The target was a phosphomevalonate dehydratase small subunit-like domain-containing protein from Alphaproteobacteria.

Target sequence: MRWQGEVLCEGRAKGEVLRIDAPLSFWGGVDPATSRVVLAGHPQYGVLIKGKIVVLHELIGSSSSSAVLLELIYRDVSPLALILGQRDAILPMGVVVARQMGWSTPPVLLVPDPQFASGVVLSIDRDGGIST

Starting nanobody, numbered sequentially along the chain: EVQLVESGGGLVQAGGFLRLSCELRGSTLSKYYMAWFRQAPGKEREFVAGMMILPYYAEFVKGRFTISRDNAKSTVYLQMSSLKPEDTAIYFCARGESPGPKFSPETFDYWGRGTQVTVSS

Co-folded model of the target and the binder:
């Protein structure tokens, strides 16, 4: 099966989906040192995001979320890729800054109402093509 | 032995300025989260500002404070401006390997003794 995302940050990735349906802000919700969900009461509390194609169905806006993502990238514990269900300018900015620093960065795609389930393996190419 | 030594506190009029310093002795700043917390009488410690690579601020800061670091001097600074009476507190410097959710005090393992900041109206 194939899908097309809007490229916010280009790149290639292949890996397992971690789908997050409940609202999560990277500021307060993800610990940049451990790469785990740390929002108490969240369905994915304690889950590791490193190496996953993270699908965020809903976003909570936060100006500090880009800094958290940047530090995840710096520590080499970032998601393998991000698929956002809603347009967001803040979270991709962490990737933009990381690229300016010369660090390896994940692709970020916009896919409105994404249907990918956790555990599915996806391939993402640079033009925003997504396949199984 | 790892030690954190705060300085720069004092009495200041509302609207005034202070610069707090925190010297880390017995270690380098690299790869650690450094943070400022504050505690007013009868209240719990609350996060003010922190950083490893990028600065993070509590919502109440609203651009009034700036955290910075000087790795060569092993020192972290908190530049405070537009000070208000409600900023009156003991300010603590802390170091941790992980900030937890929004720089939780529980994840910081080394603490300074604090420096008093008093803002008069």
């Amino acid at each position: 099966m194939r899908w097309q995302g809007e490229v916010l940050c280009e790149g290639r990735a292949k890996g397992e989906v971690l789908r997050i349906d409940a609202p999560l802000s990277f500021w307060g919700g993800v610990d940049p040192a451990t790469s785990r969900v740390v929002l108490a009461g969240h369905p994915q509390y304690g889950v590791l995001i490193k190496g996953k194609i993270v699908v965020l169905h809903e976003l909570i806006g936060s100006s500090s979320s880009s800094a958290v993502l940047l530090e995840l990238i710096y520590r080499d514990v970032s998601p393998l890729a991000l698929i956002l269900g809603q347009r967001d300018a803040i979270l991709p900015m962490g990737v933009v800054v990381a690229r300016q620093m010369g660090w390896s960065t994940p692709p970020v795609l916009l896919v409105p109402d994404p249907q990918f389930a956790s555990g599915v393996v996806l391939s993402i190419d640079r033009d925003g093509g997504i396949s199984t | 032995e790892v030690q954190l030594v705060e300085s720069g506190g004092g009495l200041v009029q509302a609207g005034g300025f202070l610069r707090l310093s925190c010297e880390l002795r017995g270690s380098t700043l690299s790869k650690y989260y450094m943070a400022w917390f504050r505690q007013a009488p009868g209240k719990e410690r609350e996060f003010v500002a922190g950083m490893m690579i990028l600065p993070y601020y509590a919502e109440f800061v609203k651009g009034r404070f700036t955290i910075s670091r000087d790795n060569a001097k092993s020192t972290v600074y908190l530049q405070m401006s537009s000070l208000k009476p409600e900023d009156t507190a003991i300010y603590f410097c802390a170091r941790g390997e992980s900030p937890g959710p929004k720089f939780s005090p529980e994840t910081f393992d080394y603490w300074g003794r604090g420096t008093q900041v008093t803002v008069s109206s």

All structures and binding outcomes described here were predicted by computation rather than measured.

## Candidate 1: Positions 98, 102 and 106

Three replacements were made in the binder's CDR3: Ser98 to Ile, Lys102 to Gly and Glu106 to Asp. The result was a large predicted loss. Ser98 had donated a hydrogen bond to target Asp31, and Lys102 had rested against target Trp27 and Gly28, while Glu106 had no consistent partner. Isoleucine lacks a hydroxyl and glycine has no side chain, but the candidate could not be placed reliably on the target, and no single replacement could be blamed. The starting design remained the baseline.

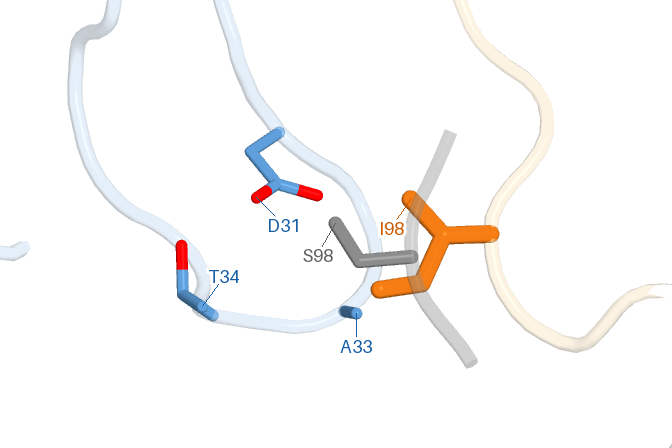
Ser98 to Ile near target Asp31, Ala33 and Thr34, with the old side chain gray, the new one orange and target residues blue. Here and below, any dashes link polar atoms that lie close in one sampled model; the description keeps to bonds found in a majority of the models.

## Candidate 2: Position 99

Changing binder Pro99 to Lys made the modelled interface deteriorate sharply. The proline ring had lain against Asp31 and Pro32 in a target loop, whereas lysine gave no dependable binding arrangement. A positive charge might seem attractive near aspartate, but this site probably suited a compact, nonpolar side chain better.

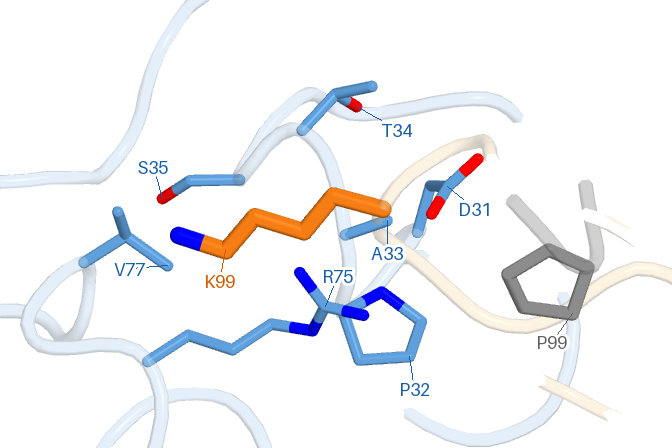
Pro99 to Lys, overlaid on the baseline pose, near target Asp31, Pro32 and Arg75.

## Candidate 3: Position 52

In the binder's CDR2, Met52 to Phe produced a predicted gain. Both side chains touched Glu71, Tyr74 and Arg75 on a target helix. With the partners unchanged, the benefit may have come from shape: a rigid aromatic ring offers a broad surface to tyrosine and to the hydrocarbon portions of glutamate and arginine. The Phe52 design became the baseline.

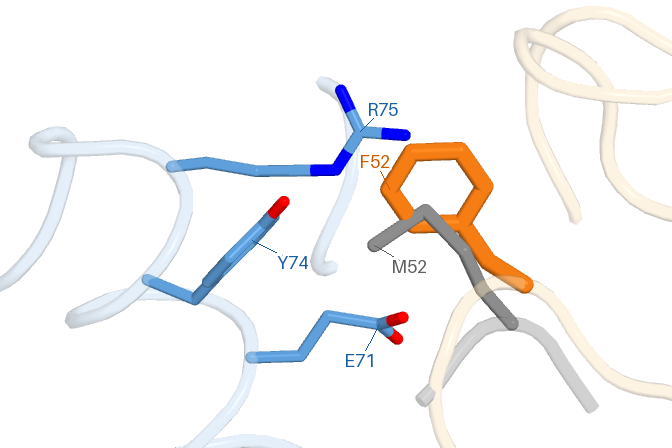
Met52 to Phe beside target Glu71, Tyr74 and Arg75.

## Candidate 4: Position 102

Binder Lys102 to Gly, made alone, brought a large predicted loss. Lysine had leaned on target Trp27 and Gly28, which glycine hardly reached. Although lysine is charged at its tip, its methylene groups can cover an aromatic ring. Losing that cover, perhaps along with added loop flexibility, was a plausible cause in this version of CDR3.

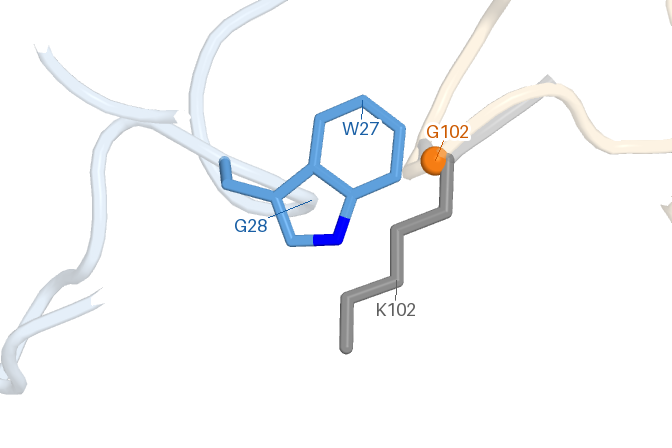
Lys102 to Gly beside target Trp27 and Gly28.

## Candidate 5: Positions 52, 98 and 102

The binder received Phe52 to Leu, Ser98 to Gln and Lys102 to Tyr, and the modelled interface deteriorated severely. The replacements removed the ring facing target Glu71, Tyr74 and Arg75, lengthened the side chain bonded to target Asp31, and introduced a bulky ring where lysine had met target Trp27. No trustworthy complex emerged, and their separate effects remained unknown.

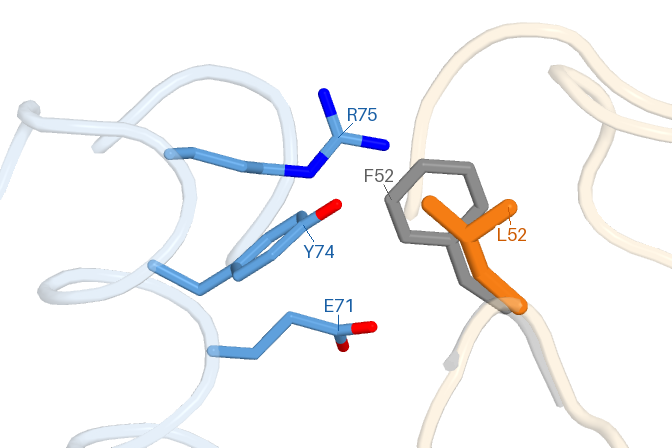
Phe52 to Leu, superimposed on the baseline pose, with target Glu71, Tyr74 and Arg75.

## Candidate 6: Positions 53, 54 and 101

Combining Ile53 to Trp, Leu54 to Phe and Pro101 to His in the binder gave a predicted loss. Trp53 reached target Trp103 and kept its backbone hydrogen bond to target Glu71, but no longer packed against that glutamate. Phe54 retained target Leu70 while losing Ala67. His101 exchanged contact with target Val38 for contact with Gly28, including a hydrogen bond to its backbone.

Elsewhere, binder Tyr56 lost its hydrogen bond to the backbone of target Ala67. The larger side chains may therefore have found new partners at the expense of the existing fit.

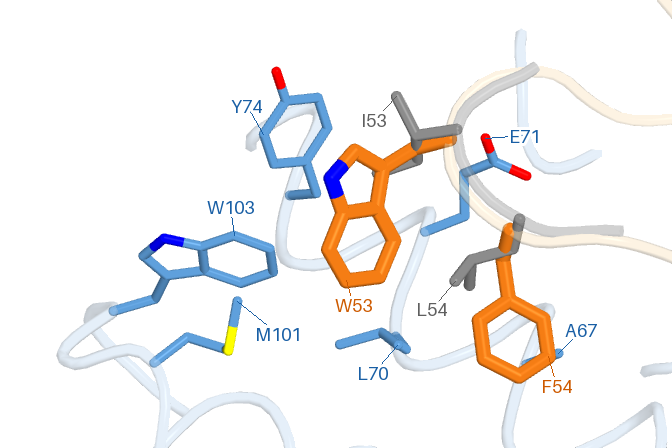
Ile53 to Trp and Leu54 to Phe among target Ala67, Leu70, Glu71, Tyr74 and Trp103.

## Candidate 7: Positions 53 and 101

With binder Ile53 to Leu and Pro101 to Ala, the modelled interface improved. Leu53 preserved the backbone hydrogen bond to target Glu71 and the packing against Glu71 and Tyr74, while Ala101 still touched target Val38. Binder Tyr33 actually lost contact with target Ala33, so the contacts did not explain the gain. Both replacements joined Phe52 in the new baseline.

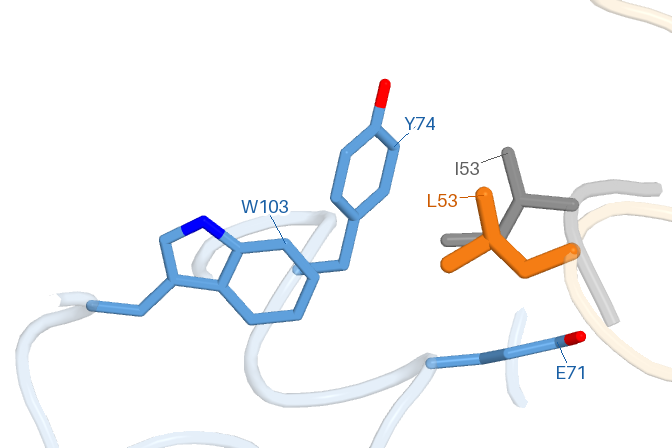
Ile53 to Leu near target Glu71, Tyr74 and Trp103.

## Candidate 8: Positions 53 and 56

Leu53 to Gln and Tyr56 to Leu, both in the binder's CDR2, caused a large predicted loss. Tyr56 had contacted target Trp27, Ser64, Ala67, Val68 and Glu71, forming hydrogen bonds to Glu71 and the Ala67 backbone. Leucine could supply neither its reach nor its hydroxyl, and glutamine made position 53 polar beside target Tyr74. Either change could have contributed to the absence of a well-defined complex.

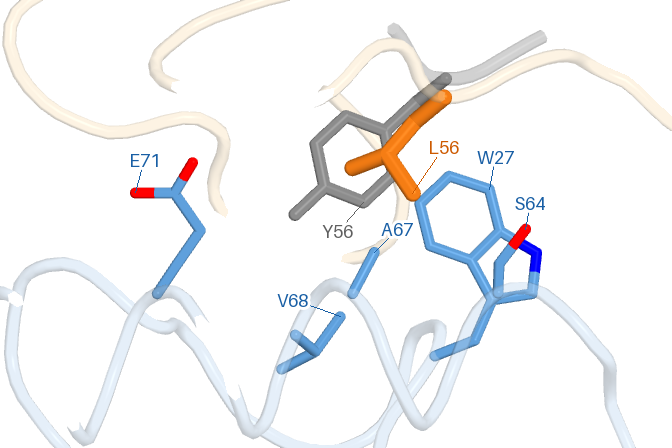
Tyr56 to Leu with target Trp27, Ser64, Ala67, Val68 and Glu71.

## Candidate 9: Positions 99 and 102

Pairing binder Pro99 to Ile with Lys102 to Gly left predicted binding essentially unchanged. Ile99 lay against target Pro32 but not Asp31, and Gly102 scarcely met target Trp27 and Gly28. Binder Ser98 lost its hydrogen bond to target Asp31, and Ala101 its contact with target Val38, while binder Tyr33 gained a hydrogen bond to target Arg75.

Since Gly102 alone had been very costly on an earlier baseline, Ile99 may have compensated for it. Neither replacement was carried forward from this candidate.

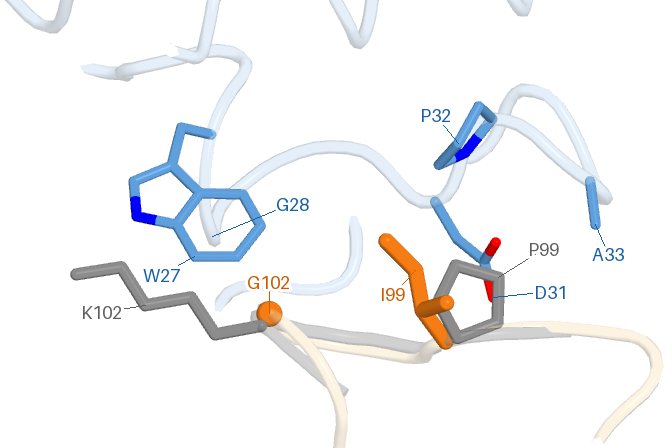
Pro99 to Ile and Lys102 to Gly near target Trp27, Gly28, Asp31 and Pro32.

## Candidate 10: Position 100

After binder Gly100 to Leu, the modelled interface deteriorated greatly. The glycine backbone had formed a hydrogen bond with target Asp31; with leucine, the binder's placement became uncertain. Glycine allows close approaches and backbone angles that are difficult for other residues, and this part of CDR3 probably depended on one of those properties.

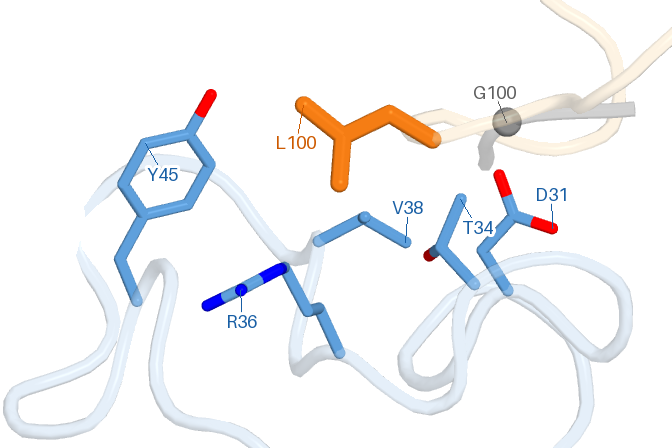
Gly100 to Leu, overlaid on the baseline pose, near target Asp31, Thr34, Arg36 and Val38.

## Candidate 11: Positions 54, 98 and 102

The binder replacements Leu54 to Phe, Ser98 to Ala and Lys102 to Gly together gave a large predicted loss. The binder shifted on the target. Phe54 met target Leu70, Glu71 and Trp103, but lacked leucine's contact with Ala67 and backbone hydrogen bond to Glu71. Ala98 and Gly102 only grazed the target, and packing was lost between binder Leu53 and target Glu71 and between binder Pro99 and target Asp31. A loosened CDR3 may have allowed the wider displacement.

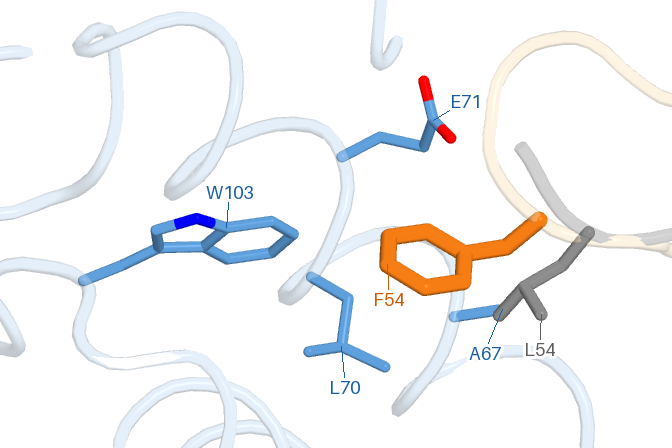
Leu54 to Phe with target Ala67, Leu70, Glu71 and Trp103.

## Candidate 12: Positions 54 and 102

When binder Leu54 to Phe and Lys102 to Gly were made with Ser98 intact, the modelled interface deteriorated, though less severely. Phe54 kept the backbone hydrogen bond to target Glu71 and sat against Ala67, Leu70 and Glu71. Gly102 again had little contact with target Trp27 and Gly28, making it the likelier liability. Comparison with candidate 11 suggested that Ser98 helped hold this combination in place.

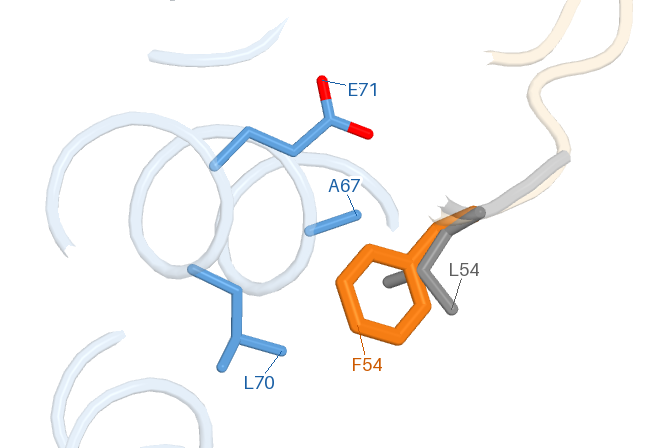
Leu54 to Phe beside target Ala67, Leu70 and Glu71.

## Candidate 13: Position 98

On its own, binder Ser98 to Ala led to a large predicted loss. Removing the hydroxyl abolished the hydrogen bond to target Asp31, leaving only faint contact with Asp31, Ala33 and Thr34. The binder's framework residue Phe47 also parted from target Trp27. In this baseline, the serine apparently steadied the interface beyond its immediate surroundings.

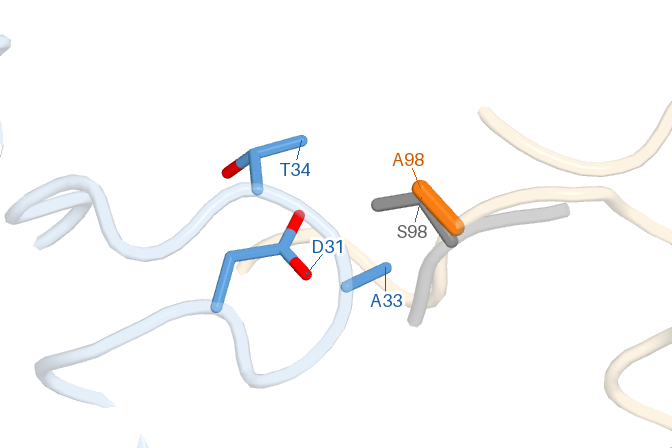
Ser98 to Ala near target Asp31, Ala33 and Thr34.

## Candidate 14: Positions 98 and 102

Binder Ser98 to Ala was combined with Lys102 to Gly, and the predicted loss was again large. The side chains that had engaged target Asp31, Trp27 and Gly28 were gone, and no reliable bound arrangement was found. Each replacement had been damaging alone, and neither offered a substitute for what the other removed.

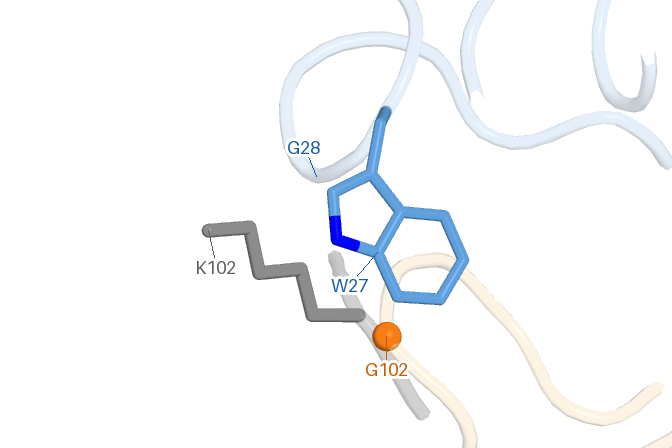
Lys102 to Gly with target Trp27 and Gly28.

## Candidate 15: Positions 54, 98 and 99

Leu54 to Phe, Ser98 to Ala and Pro99 to Ile in the binder yielded a predicted gain. Phe54 retained leucine's interactions with the target helix and added packing against Glu71, which binder Tyr33 now also leaned on. Ala98 made little contact and Ala101 left target Val38, but Ile99 rested on target Pro32 and formed a new backbone hydrogen bond to Asp31.

Unlike proline, isoleucine has a backbone NH that can donate a hydrogen bond. The new bond may thus have replaced the one from Ser98, explaining why alanine was now tolerated, although no replacement could be credited alone. All three entered the baseline.

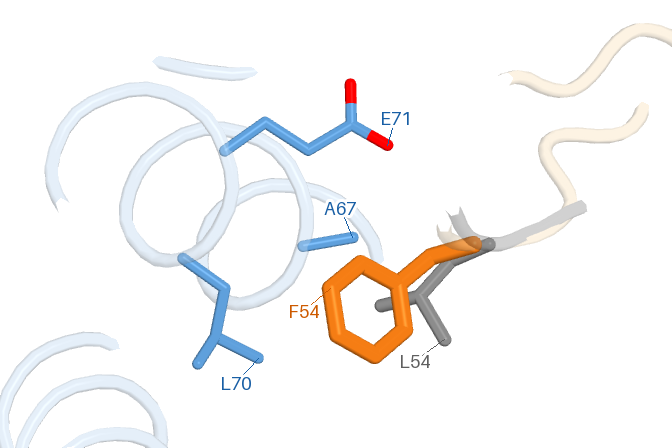
Leu54 to Phe alongside target Ala67, Leu70 and Glu71.

## Candidate 16: Positions 53 and 56

With binder Leu53 to Val and Tyr56 to Leu, the modelled interface deteriorated steeply. Valine shortened the side chain facing target Glu71 and Tyr74, while leucine removed the ring beside target Trp27 and the hydroxyl bonded to Ala67 and Glu71. As in candidate 8, no convincing complex formed. The shared loss of Tyr56 was the likeliest cause, although it was never tested alone.

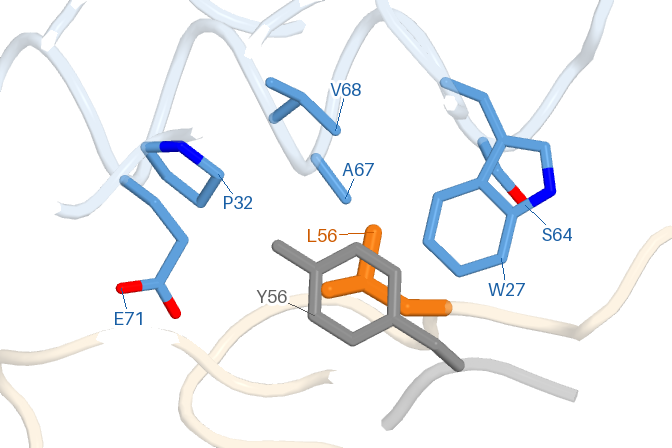
Tyr56 to Leu among target Trp27, Ala67, Val68 and Glu71.

## Candidate 17: Positions 99 and 103

Changing binder Ile99 to Lys and Phe103 to Ser resulted in a large predicted loss. The binder adopted a different pose, in which Lys99 contacted target Ile73, Tyr74 and Trp103 and formed a salt bridge with Asp76. Isoleucine's interactions with target Asp31 and Pro32 disappeared, and Ser103 found no lasting partner where phenylalanine had met target Trp27. The new salt bridge evidently did not make up for the original arrangement.

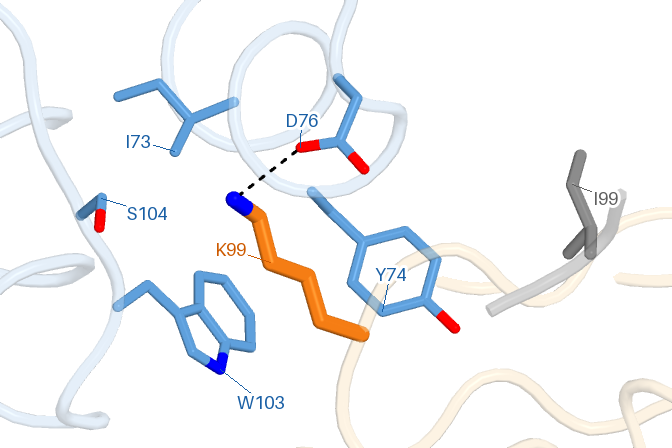
Ile99 to Lys, with the old binder overlaid on the new pose, near target Ile73, Tyr74, Asp76 and Trp103.

## Candidate 18: Position 52

Binder Phe52 to Tyr made no appreciable difference to predicted binding. Either ring lay against target Glu71, Tyr74 and Arg75, and the added hydroxyl formed no new hydrogen bond to the target. The aromatic surface appeared to be the useful feature, and the baseline kept Phe52.

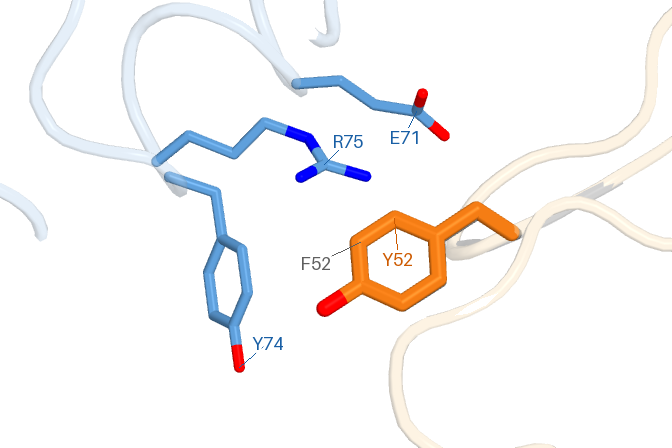
Phe52 to Tyr beside target Glu71, Tyr74 and Arg75.

## What the predictions favored

Candidate 15 was the best design overall, with a confidently modelled interface and a large predicted gain over the start. It carried Met52 to Phe, Ile53 to Leu, Leu54 to Phe, Ser98 to Ala, Pro99 to Ile and Pro101 to Ala.

Final sequence: EVQLVESGGGLVQAGGFLRLSCELRGSTLSKYYMAWFRQAPGKEREFVAGMFLFPYYAEFVKGRFTISRDNAKSTVYLQMSSLKPEDTAIYFCARGEAIGAKFSPETFDYWGRGTQVTVSS

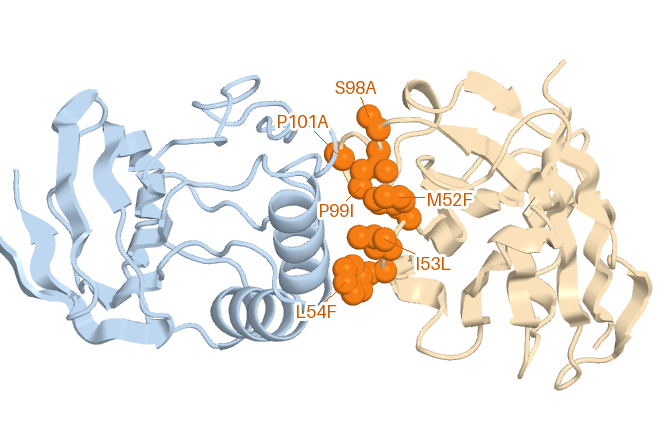
The final complex, with the target pale blue, the binder pale orange and side chains that differ from the start shown as orange spheres.

Against the target's helical surface from Ala67 to Arg75, the predictions favored hydrophobic packing around a hydrogen-bonded Glu71. The binder supplied an aromatic ring at position 52, leucine at 53 and phenylalanine at 54, the last two adopted only in combinations. Binder Tyr33, Tyr56 and the backbone at 53 and 54 all bonded to that glutamate, and Tyr33 also bonded to target Arg75.

At the target loop, the predictions favored covering Trp27 with binder Phe47, Tyr56, Phe103 and the long side chain of Lys102. They also favored a nonpolar binder residue at 99 against target Pro32, and hydrogen bonds to target Asp31 from binder Gly100 together with either the Ser98 hydroxyl or the Ile99 backbone.

In the binder, they disfavored lysine at 99, bulk at 100 and combinations that removed the rings of Tyr56 or Phe103. Trimming Ser98 or Lys102 was costly whenever Pro99 remained, and was tolerated only in candidates that also carried Ile99.